# Substitutions in a minibinder against a LytTR-type domain protein

The target is an HTH LytTR-type domain-containing protein from Bacillota.

Target sequence: MIIKTSWENDMPLNELHIHANLKNKKEVESILLKIEKSQVLPLINPLNNRIVKVEINRISSIESYTQSSIVRVSNEKQEYFIQKRLKELDYLNQYGLFRVNNSVMVNLADVQSFQVIENARLEVSTVDNRSYIVSRHYAKKIKEELSCSNI

Starting binder: QEEELSEAEKRALRVFAFELQLEFQAKGEPGPLRIAQEVYRLVQAEPVDLRELRRALRRLRRAYREFRRRQ

This is the structural model for those sequences.
């Protein structure tokens, strides 16, 4: 999508007008969602049960367990929790969090290296020195995303 | 001989304690909630005090049984 900007002195200061082809409605709506509010996920601090709103771009990984998921935030030792399974979190793909297997999502911006291993799988390593096995089902998508990351 | 918890065992206990915290909080049970929070904290300690953790786990399991009977 080519983005062009123009500036109009007589436009109301509180308005932003976006013009696009209707065929691009979903893509434009996705962009506006990212702009409209800080992209935050409400997490639970297990030490005091308070809700903490964390910017999604700061999330390093999400690991699903029984009925909740452990959420790790970049540069923090404190883990957080969310009462959601990964199936309910697939929309986070828009923010760089991708499933690497049935129980783990990883922020691909945090991947520092990867290698192909047996059975058409990958091993990815994150900047915090954690490793994850990307199962065969997800490996193609993850390789594609890693090749195109950081546009 | 002293035993140490594996990382997988510690993680299982943290998840267990957290999921009980959610249940106790939803039902307005501040006493049991604090016990579950204490278990979570004890599992994260370096090193883990196994004696204190076992004691807290017994308290938590007892509190959970009593909570269940009131439901």
């Amino acid at each position: 999508m080519i983005i062009k900007t123009s500036w109009e002195n007589d436009m109301p200061l509180n308005e932003l007008h976006i013009h696009a082809n209707l065929k691009n409605k979903k893509e434009v709506e996705s962009i506006l969602l990212k702009i409209e509010k800080s992209q935050v996920l409400p997490l639970i601090n297990p030490l005091n049960n308070r809700i903490v709103k964390v910017e999604i771009n700061r999330i390093s990984s999400i690991e699903s367990y029984t009925q909740s998921s452990i959420v790790r935030v970049s540069n923090e030792k404190q883990e957080y929790f969310i009462q959601k399974r990964l199936k309910e979190l697939d929309y986070l793909n828009q923010y760089g969090l991708f499933r690497v297997n049935n129980s783990v999502m990883v922020n691909l911006a945090d991947v520092q290296s990867f290698q192909v291993i047996e059975n058409a799988r990958l091993e990815v390593s994150t900047v915090d020195n954690r490793s994850y096995i990307v199962s065969r089902h997800y490996a193609k998508k993850i390789k594609e995303e890693l090749s195109c990351s950081n546009i | 001989q002293e035993e140490e918890l594996s990382e997988a065992e510690k993680r299982a206990l943290r998840v267990f304690a957290f999921e009980l915290q959610l249940e106790f909080q939803a039902k307005g049970e501040p006493g049991p909630l604090r016990i579950a929070q204490e278990v979570y904290r004890l599992v994260q300690a370096e090193p883990v005090d196994l004696r204190e953790l076992r004691r807290a786990l017994r308290r938590l399991r007892r509190a959970y049984r009593e909570f269940r009977r009131r439901q």

All structures and binding effects here are computed by a structure prediction model, not measured.

## Round 1: Y40H

Can histidine replace the binder's Tyr40, in helix 2?

Result: The predicted effect is strongly negative, so the starting design remains the baseline. Tyr40 rests against target Pro46, Leu47, Glu79 and Phe81 and hydrogen-bonds to Glu79. Histidine keeps only Pro46 and Phe81, probably because it is too short to span the site.

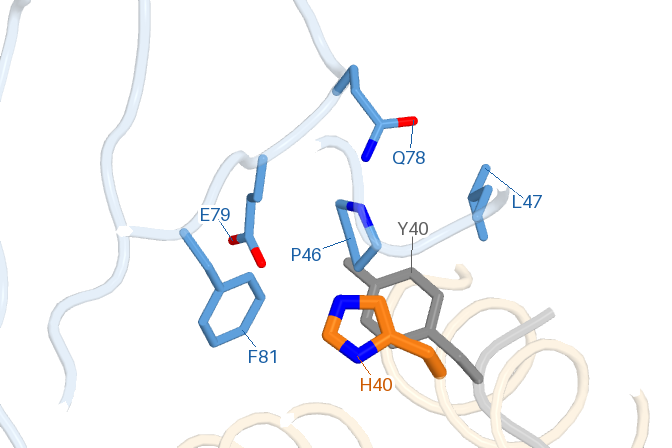
Y40H with target Pro46, Leu47, Glu79 and Phe81, showing the old side chain in gray, the new in orange and target residues in blue. These views use one predicted model apiece and draw its polar contacts as dashes; the discussion ignores those that don't recur across predictions.

## Round 2: Q21S

What happens when binder Gln21, in helix 1, shrinks to serine?

Result: This is a better predicted binder and becomes the baseline. Serine keeps a hydrogen bond to target Asn49 but gives up glutamine's packing there and its bond to the Pro46 backbone. A smaller side chain may let the helix settle differently: binder Ala12 now reaches target Tyr65, and binder Val15 reaches target Phe81.

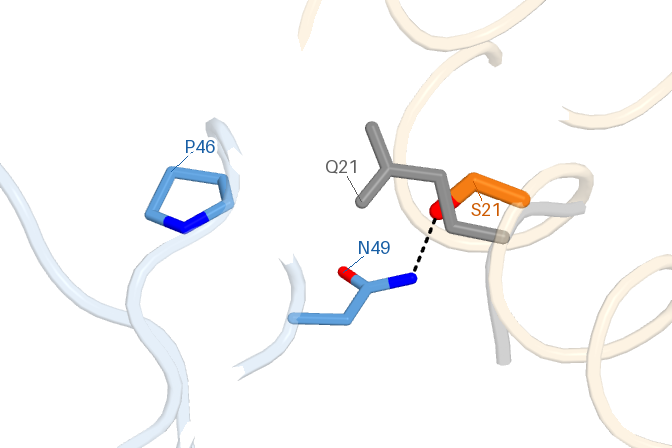
Q21S beside target Pro46 and Asn49.

## Round 3: R11W

How does tryptophan fare in place of binder Arg11, in helix 1?

Result: It brings a large predicted loss and is dropped. Arginine lies against target Glu63 and Ile70, forming a salt bridge with Glu63. Tryptophan touches both and adds Tyr65, but loses the bridge. Binder Ala12 also leaves Tyr65, suggesting that the bulky ring crowds this patch.

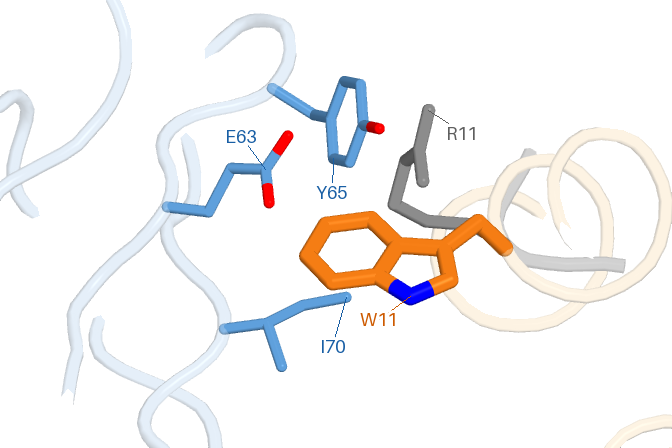
R11W with target Glu63, Tyr65 and Ile70.

## Round 4: R11L/Q37W

What follows from leucine at binder position 11 and tryptophan at 37, in helix 2?

Result: The pair gives a predicted gain and enters the baseline. Leu11 trades the salt bridge for nonpolar contact with target Tyr65 and Ile70. Where Gln37 only grazes the target's Leu47, Asn48 and Asn49 loop region, Trp37 covers all three and hydrogen-bonds to Asn49. Either substitution, or both, could be responsible.

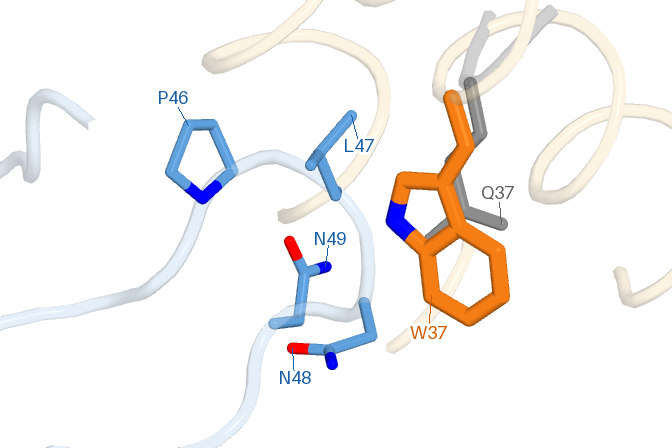
Q37W against target Leu47, Asn48 and Asn49.

## Round 5: S21N/Q44R

How does the binder respond to asparagine at 21 and arginine at 44, in helix 2?

Result: The predicted effect is negative, and neither is kept. Asn21 retains the bond to target Asn49 and restores one to the Pro46 backbone. Gln44 hardly meets target Glu79, whereas Arg44 forms a salt bridge with it and bonds to the Lys77 backbone. These added contacts do not explain the loss.

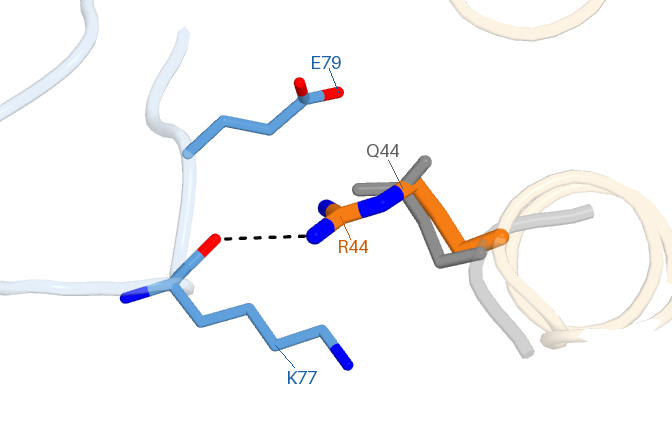
Q44R near target Lys77 and Glu79.

## Round 6: F18L/Y40R

Can leucine and arginine replace binder Phe18, in helix 1, and Tyr40?

Result: The variant is a far poorer predicted binder and is discarded. No reliable bound arrangement emerges. In the baseline, Phe18 sits against target Ile44, Pro46, Ser68 and Phe81, sharing Pro46 and Phe81 with Tyr40. Removing both rings plausibly dismantles a hydrophobic core.

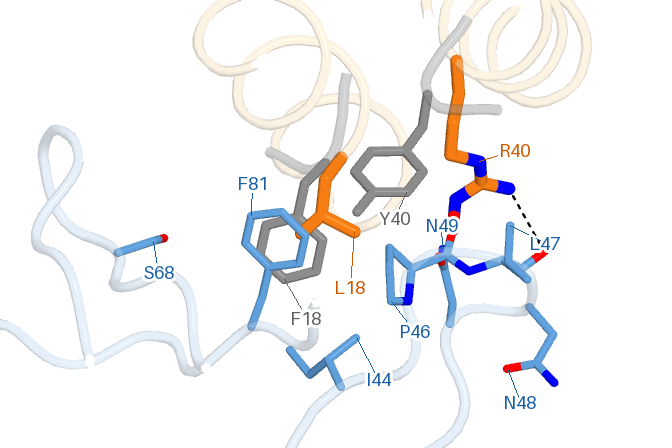
F18L/Y40R with target Ile44, Pro46, Leu47, Ser68 and Phe81.

## Round 7: W37Y

What does tyrosine do in place of binder Trp37?

Result: Predicted binding is essentially unchanged, so Trp37 stays. Tyrosine covers the same three target residues and keeps the Asn49 hydrogen bond, adding contact with Pro46 and a bond to the Asn48 backbone. Either aromatic ring with a polar group appears to suit this surface.

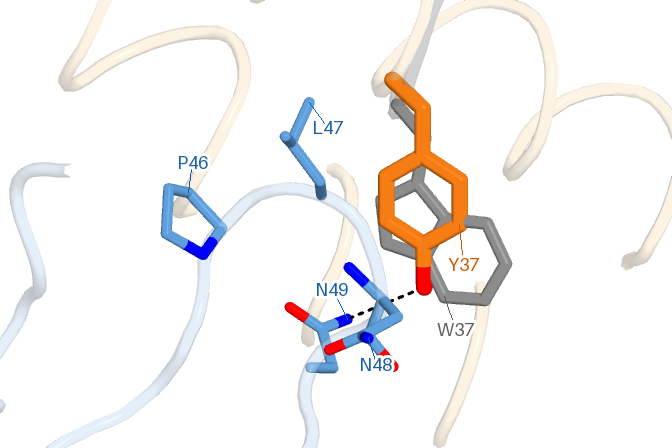
W37Y with target Pro46, Leu47, Asn48 and Asn49.

## Round 8: E19K/W37Q

What if binder Glu19, in helix 1, becomes lysine while position 37 returns to glutamine?

Result: A large predicted loss leaves the baseline in place. Glu19 hydrogen-bonds to target Thr66 and Ser68, but lysine holds only Thr66. Gln37 touches Leu47 and bonds to its backbone, losing tryptophan's hold on Asn48 and Asn49. Both sites lose contacts, and their shares cannot be separated.

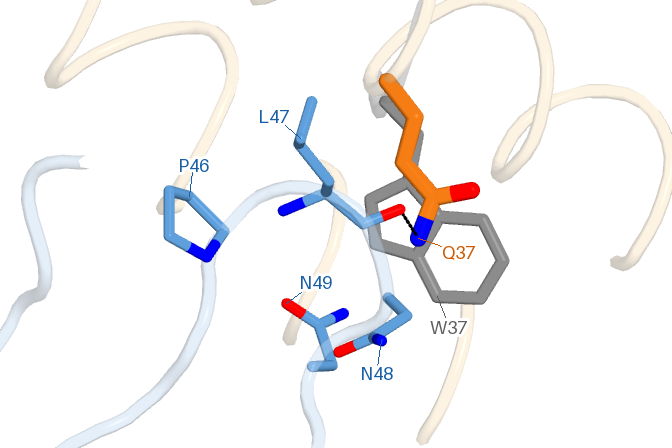
W37Q beside target Leu47, Asn48 and Asn49.

## Round 9: L11H

How does histidine compare with the binder's Leu11?

Result: Histidine makes a poorer predicted binder, and leucine is retained. The ring still meets target Tyr65 and Ile70 and also reaches Glu63. A polar ring may match these largely nonpolar neighbours less well than leucine does.

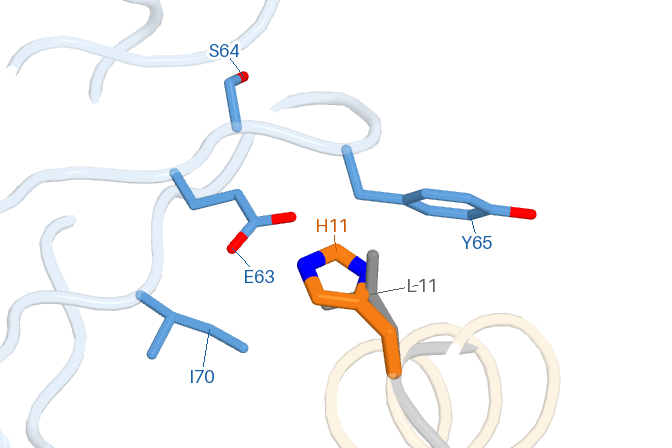
L11H with target Glu63, Tyr65 and Ile70.

## Round 10: Q25T

What is the effect of threonine at binder position 25, in helix 1?

Result: The predicted effect is negative, so Gln25 remains. Both side chains hydrogen-bond to target Asn49, but only glutamine also lies against it. Threonine's shorter reach may cost that contact, and its branched shape is generally less suited to helices.

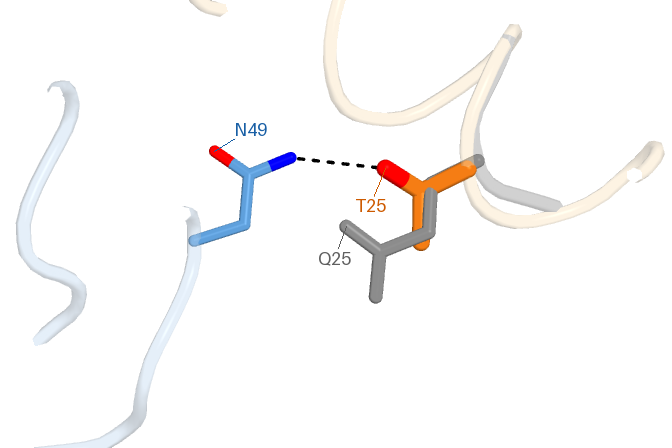
Q25T next to target Asn49.

## Round 11: E46Q

What happens when binder Glu46, in a loop, loses its charge?

Result: The predicted effect is neutral, and the baseline stands. Neither glutamate nor glutamine makes lasting contact with the target, which probably explains the indifference.

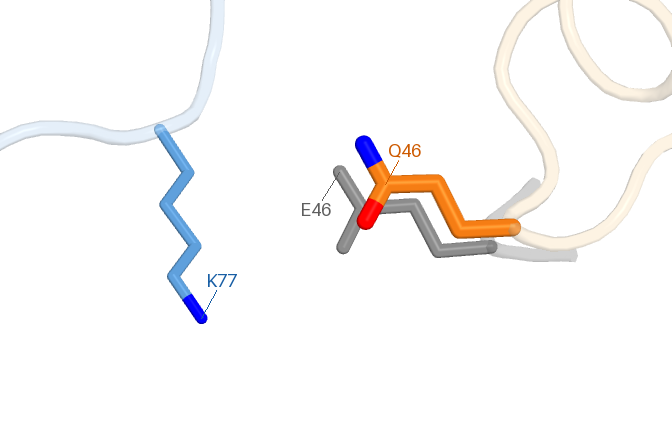
E46Q with target Lys77.

## Round 12: F18L/Q44E

How do leucine at binder position 18 and glutamate at 44 fare together?

Result: They produce a large predicted loss and are set aside. Leu18 keeps target Pro46 and Phe81 but loses phenylalanine's contacts with Ile44 and Ser68. Glu44 puts a negative charge near target Glu79, which glutamine merely brushes. Thinner packing and charge repulsion could both contribute.

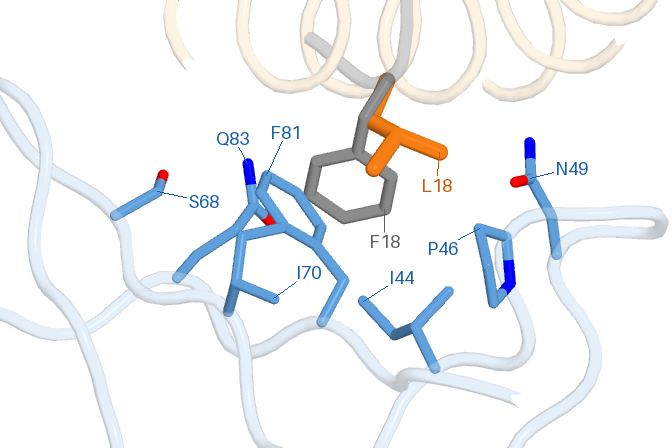
F18L with target Ile44, Pro46, Ser68 and Phe81.

## Round 13: Y40W

Can tryptophan take the place of binder Tyr40?

Result: The predicted effect is strongly negative, and tyrosine stays. Tryptophan touches the same four target residues but lacks the hydrogen bond to Glu79, as histidine does. Binder Phe18 and Glu19 also lose target Ser68. The site seems to need tyrosine's particular shape and hydroxyl.

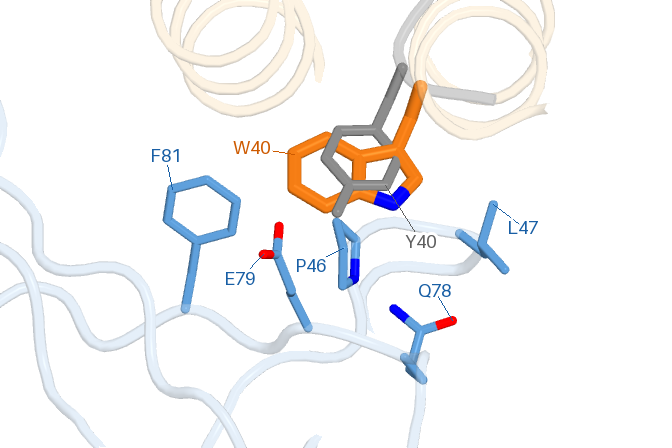
Y40W with target Pro46, Leu47, Glu79 and Phe81.

## Round 14: V15I/Y40W

What if Trp40 is combined with isoleucine at binder position 15, in helix 1?

Result: This is a far poorer predicted binder than the baseline and is not adopted. Ile15 adds target Phe81 to valine's contacts with Tyr65 and Ile70, while Trp40 loses Glu79 entirely. Since Y40W alone gives a large predicted loss, isoleucine's own effect is unclear.

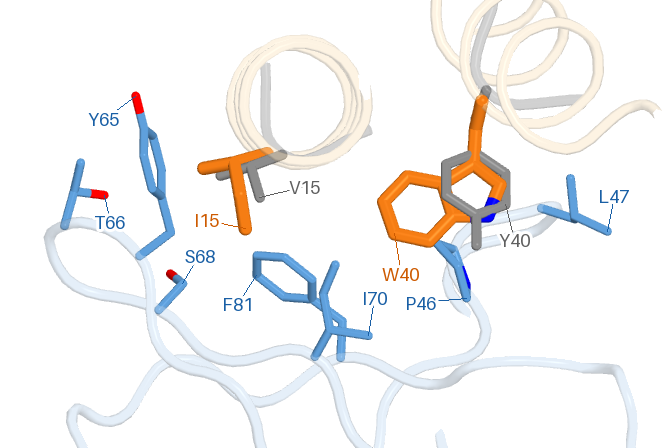
V15I/Y40W with target Pro46, Leu47, Tyr65, Ile70 and Phe81.

## Round 15: F18W/Q44K

What comes of tryptophan at binder position 18 and lysine at 44?

Result: The predicted loss is large, and neither carries forward. Trp18 keeps phenylalanine's partners, adds target Gln83 and hydrogen-bonds to target Asn49, while binder Trp37 loses its own Asn49 bond. Lys44 gains a salt bridge with target Glu79. The bigger ring may disturb the fit, but the contacts offer no clear explanation.

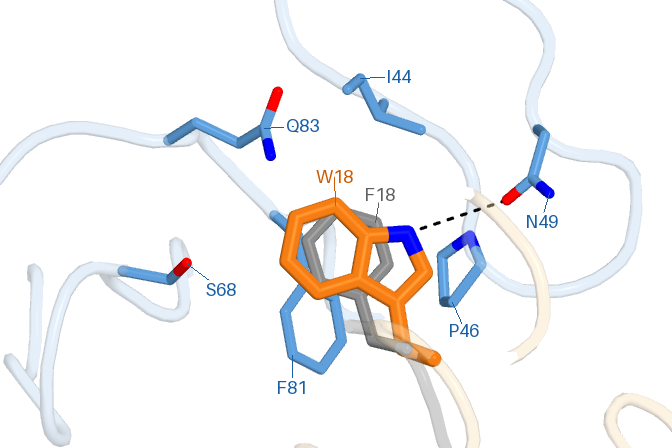
F18W with target Ile44, Pro46, Asn49, Ser68, Phe81 and Gln83.

## Round 16: L11E/A12L

How does binder helix 1 respond to glutamate at 11 and leucine at 12?

Result: The predicted effect is strongly negative, so the baseline holds. The model cannot place this variant with confidence. In the baseline, both positions touch target Tyr65, and Leu11 also meets Ile70. Glu11 might repel nearby target Glu63, and Leu12 might overfill alanine's space.

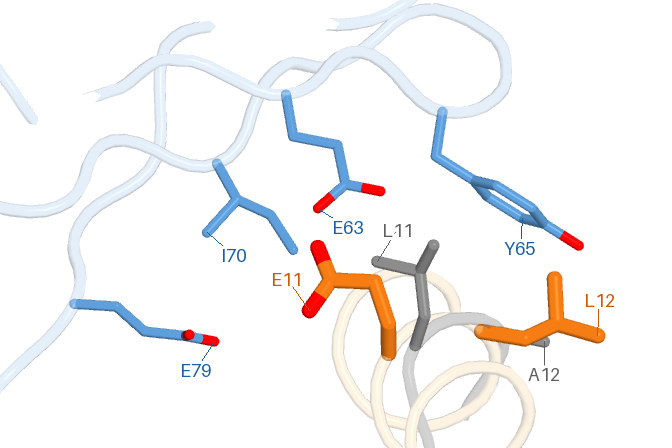
L11E/A12L laid onto the baseline's pose, with target Glu63, Tyr65 and Ile70.

## Round 17: S21L

What does leucine do in place of binder Ser21?

Result: A large predicted loss keeps serine in the baseline. No dependable complex is modelled. Leucine cannot make serine's hydrogen bond to target Asn49 and is considerably bulkier, consistent with a site that prefers a small polar group.

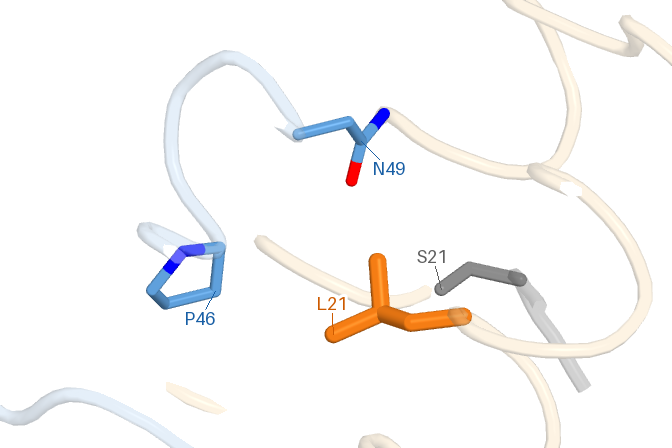
S21L beside target Pro46 and Asn49.

## The final design

The best design is the round 4 baseline, carrying R11L/Q21S/Q37W. It is a far better predicted binder than the start, with a confidently modelled interface.

Final binder: QEEELSEAEKLALRVFAFELSLEFQAKGEPGPLRIAWEVYRLVQAEPVDLRELRRALRRLRRAYREFRRRQ

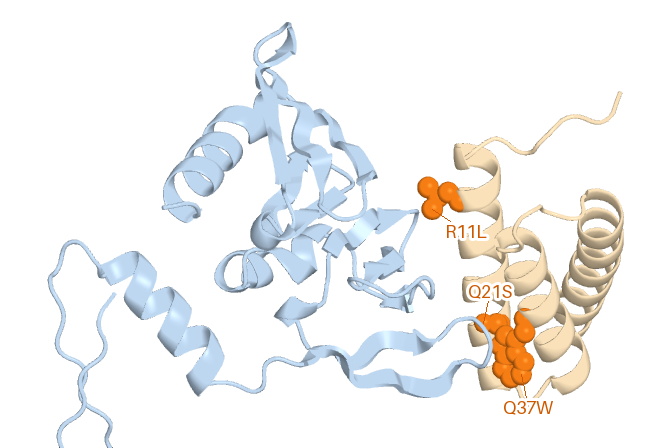
The final complex, with the target pale blue, the binder pale orange and side chains that differ from the start as orange spheres.

## What this target wants

The predictions favor binder Phe18 and Tyr40 around target Pro46 and Phe81, with Tyr40 bonding to Glu79. Histidine and tryptophan are both poor replacements at 40. The case for Phe18 is less direct, since it only changes alongside other substitutions.

Around target Asn49, they favor a small polar serine at binder position 21, a longer glutamine at 25, and tryptophan or tyrosine at 37. Against target Tyr65 and Ile70, they favor leucine over histidine at binder position 11, with compact Ala12 and Val15 alongside in the best design. That design also keeps binder Glu19 bonded to target Thr66 and Ser68, and binder Arg14 paired with target Glu79.

The predictions argue against tryptophan or histidine at 11, leucine at 21 and threonine at 25. Added contacts alone are a poor guide: both paired variants that gain a salt bridge from binder position 44 are poorer predicted binders.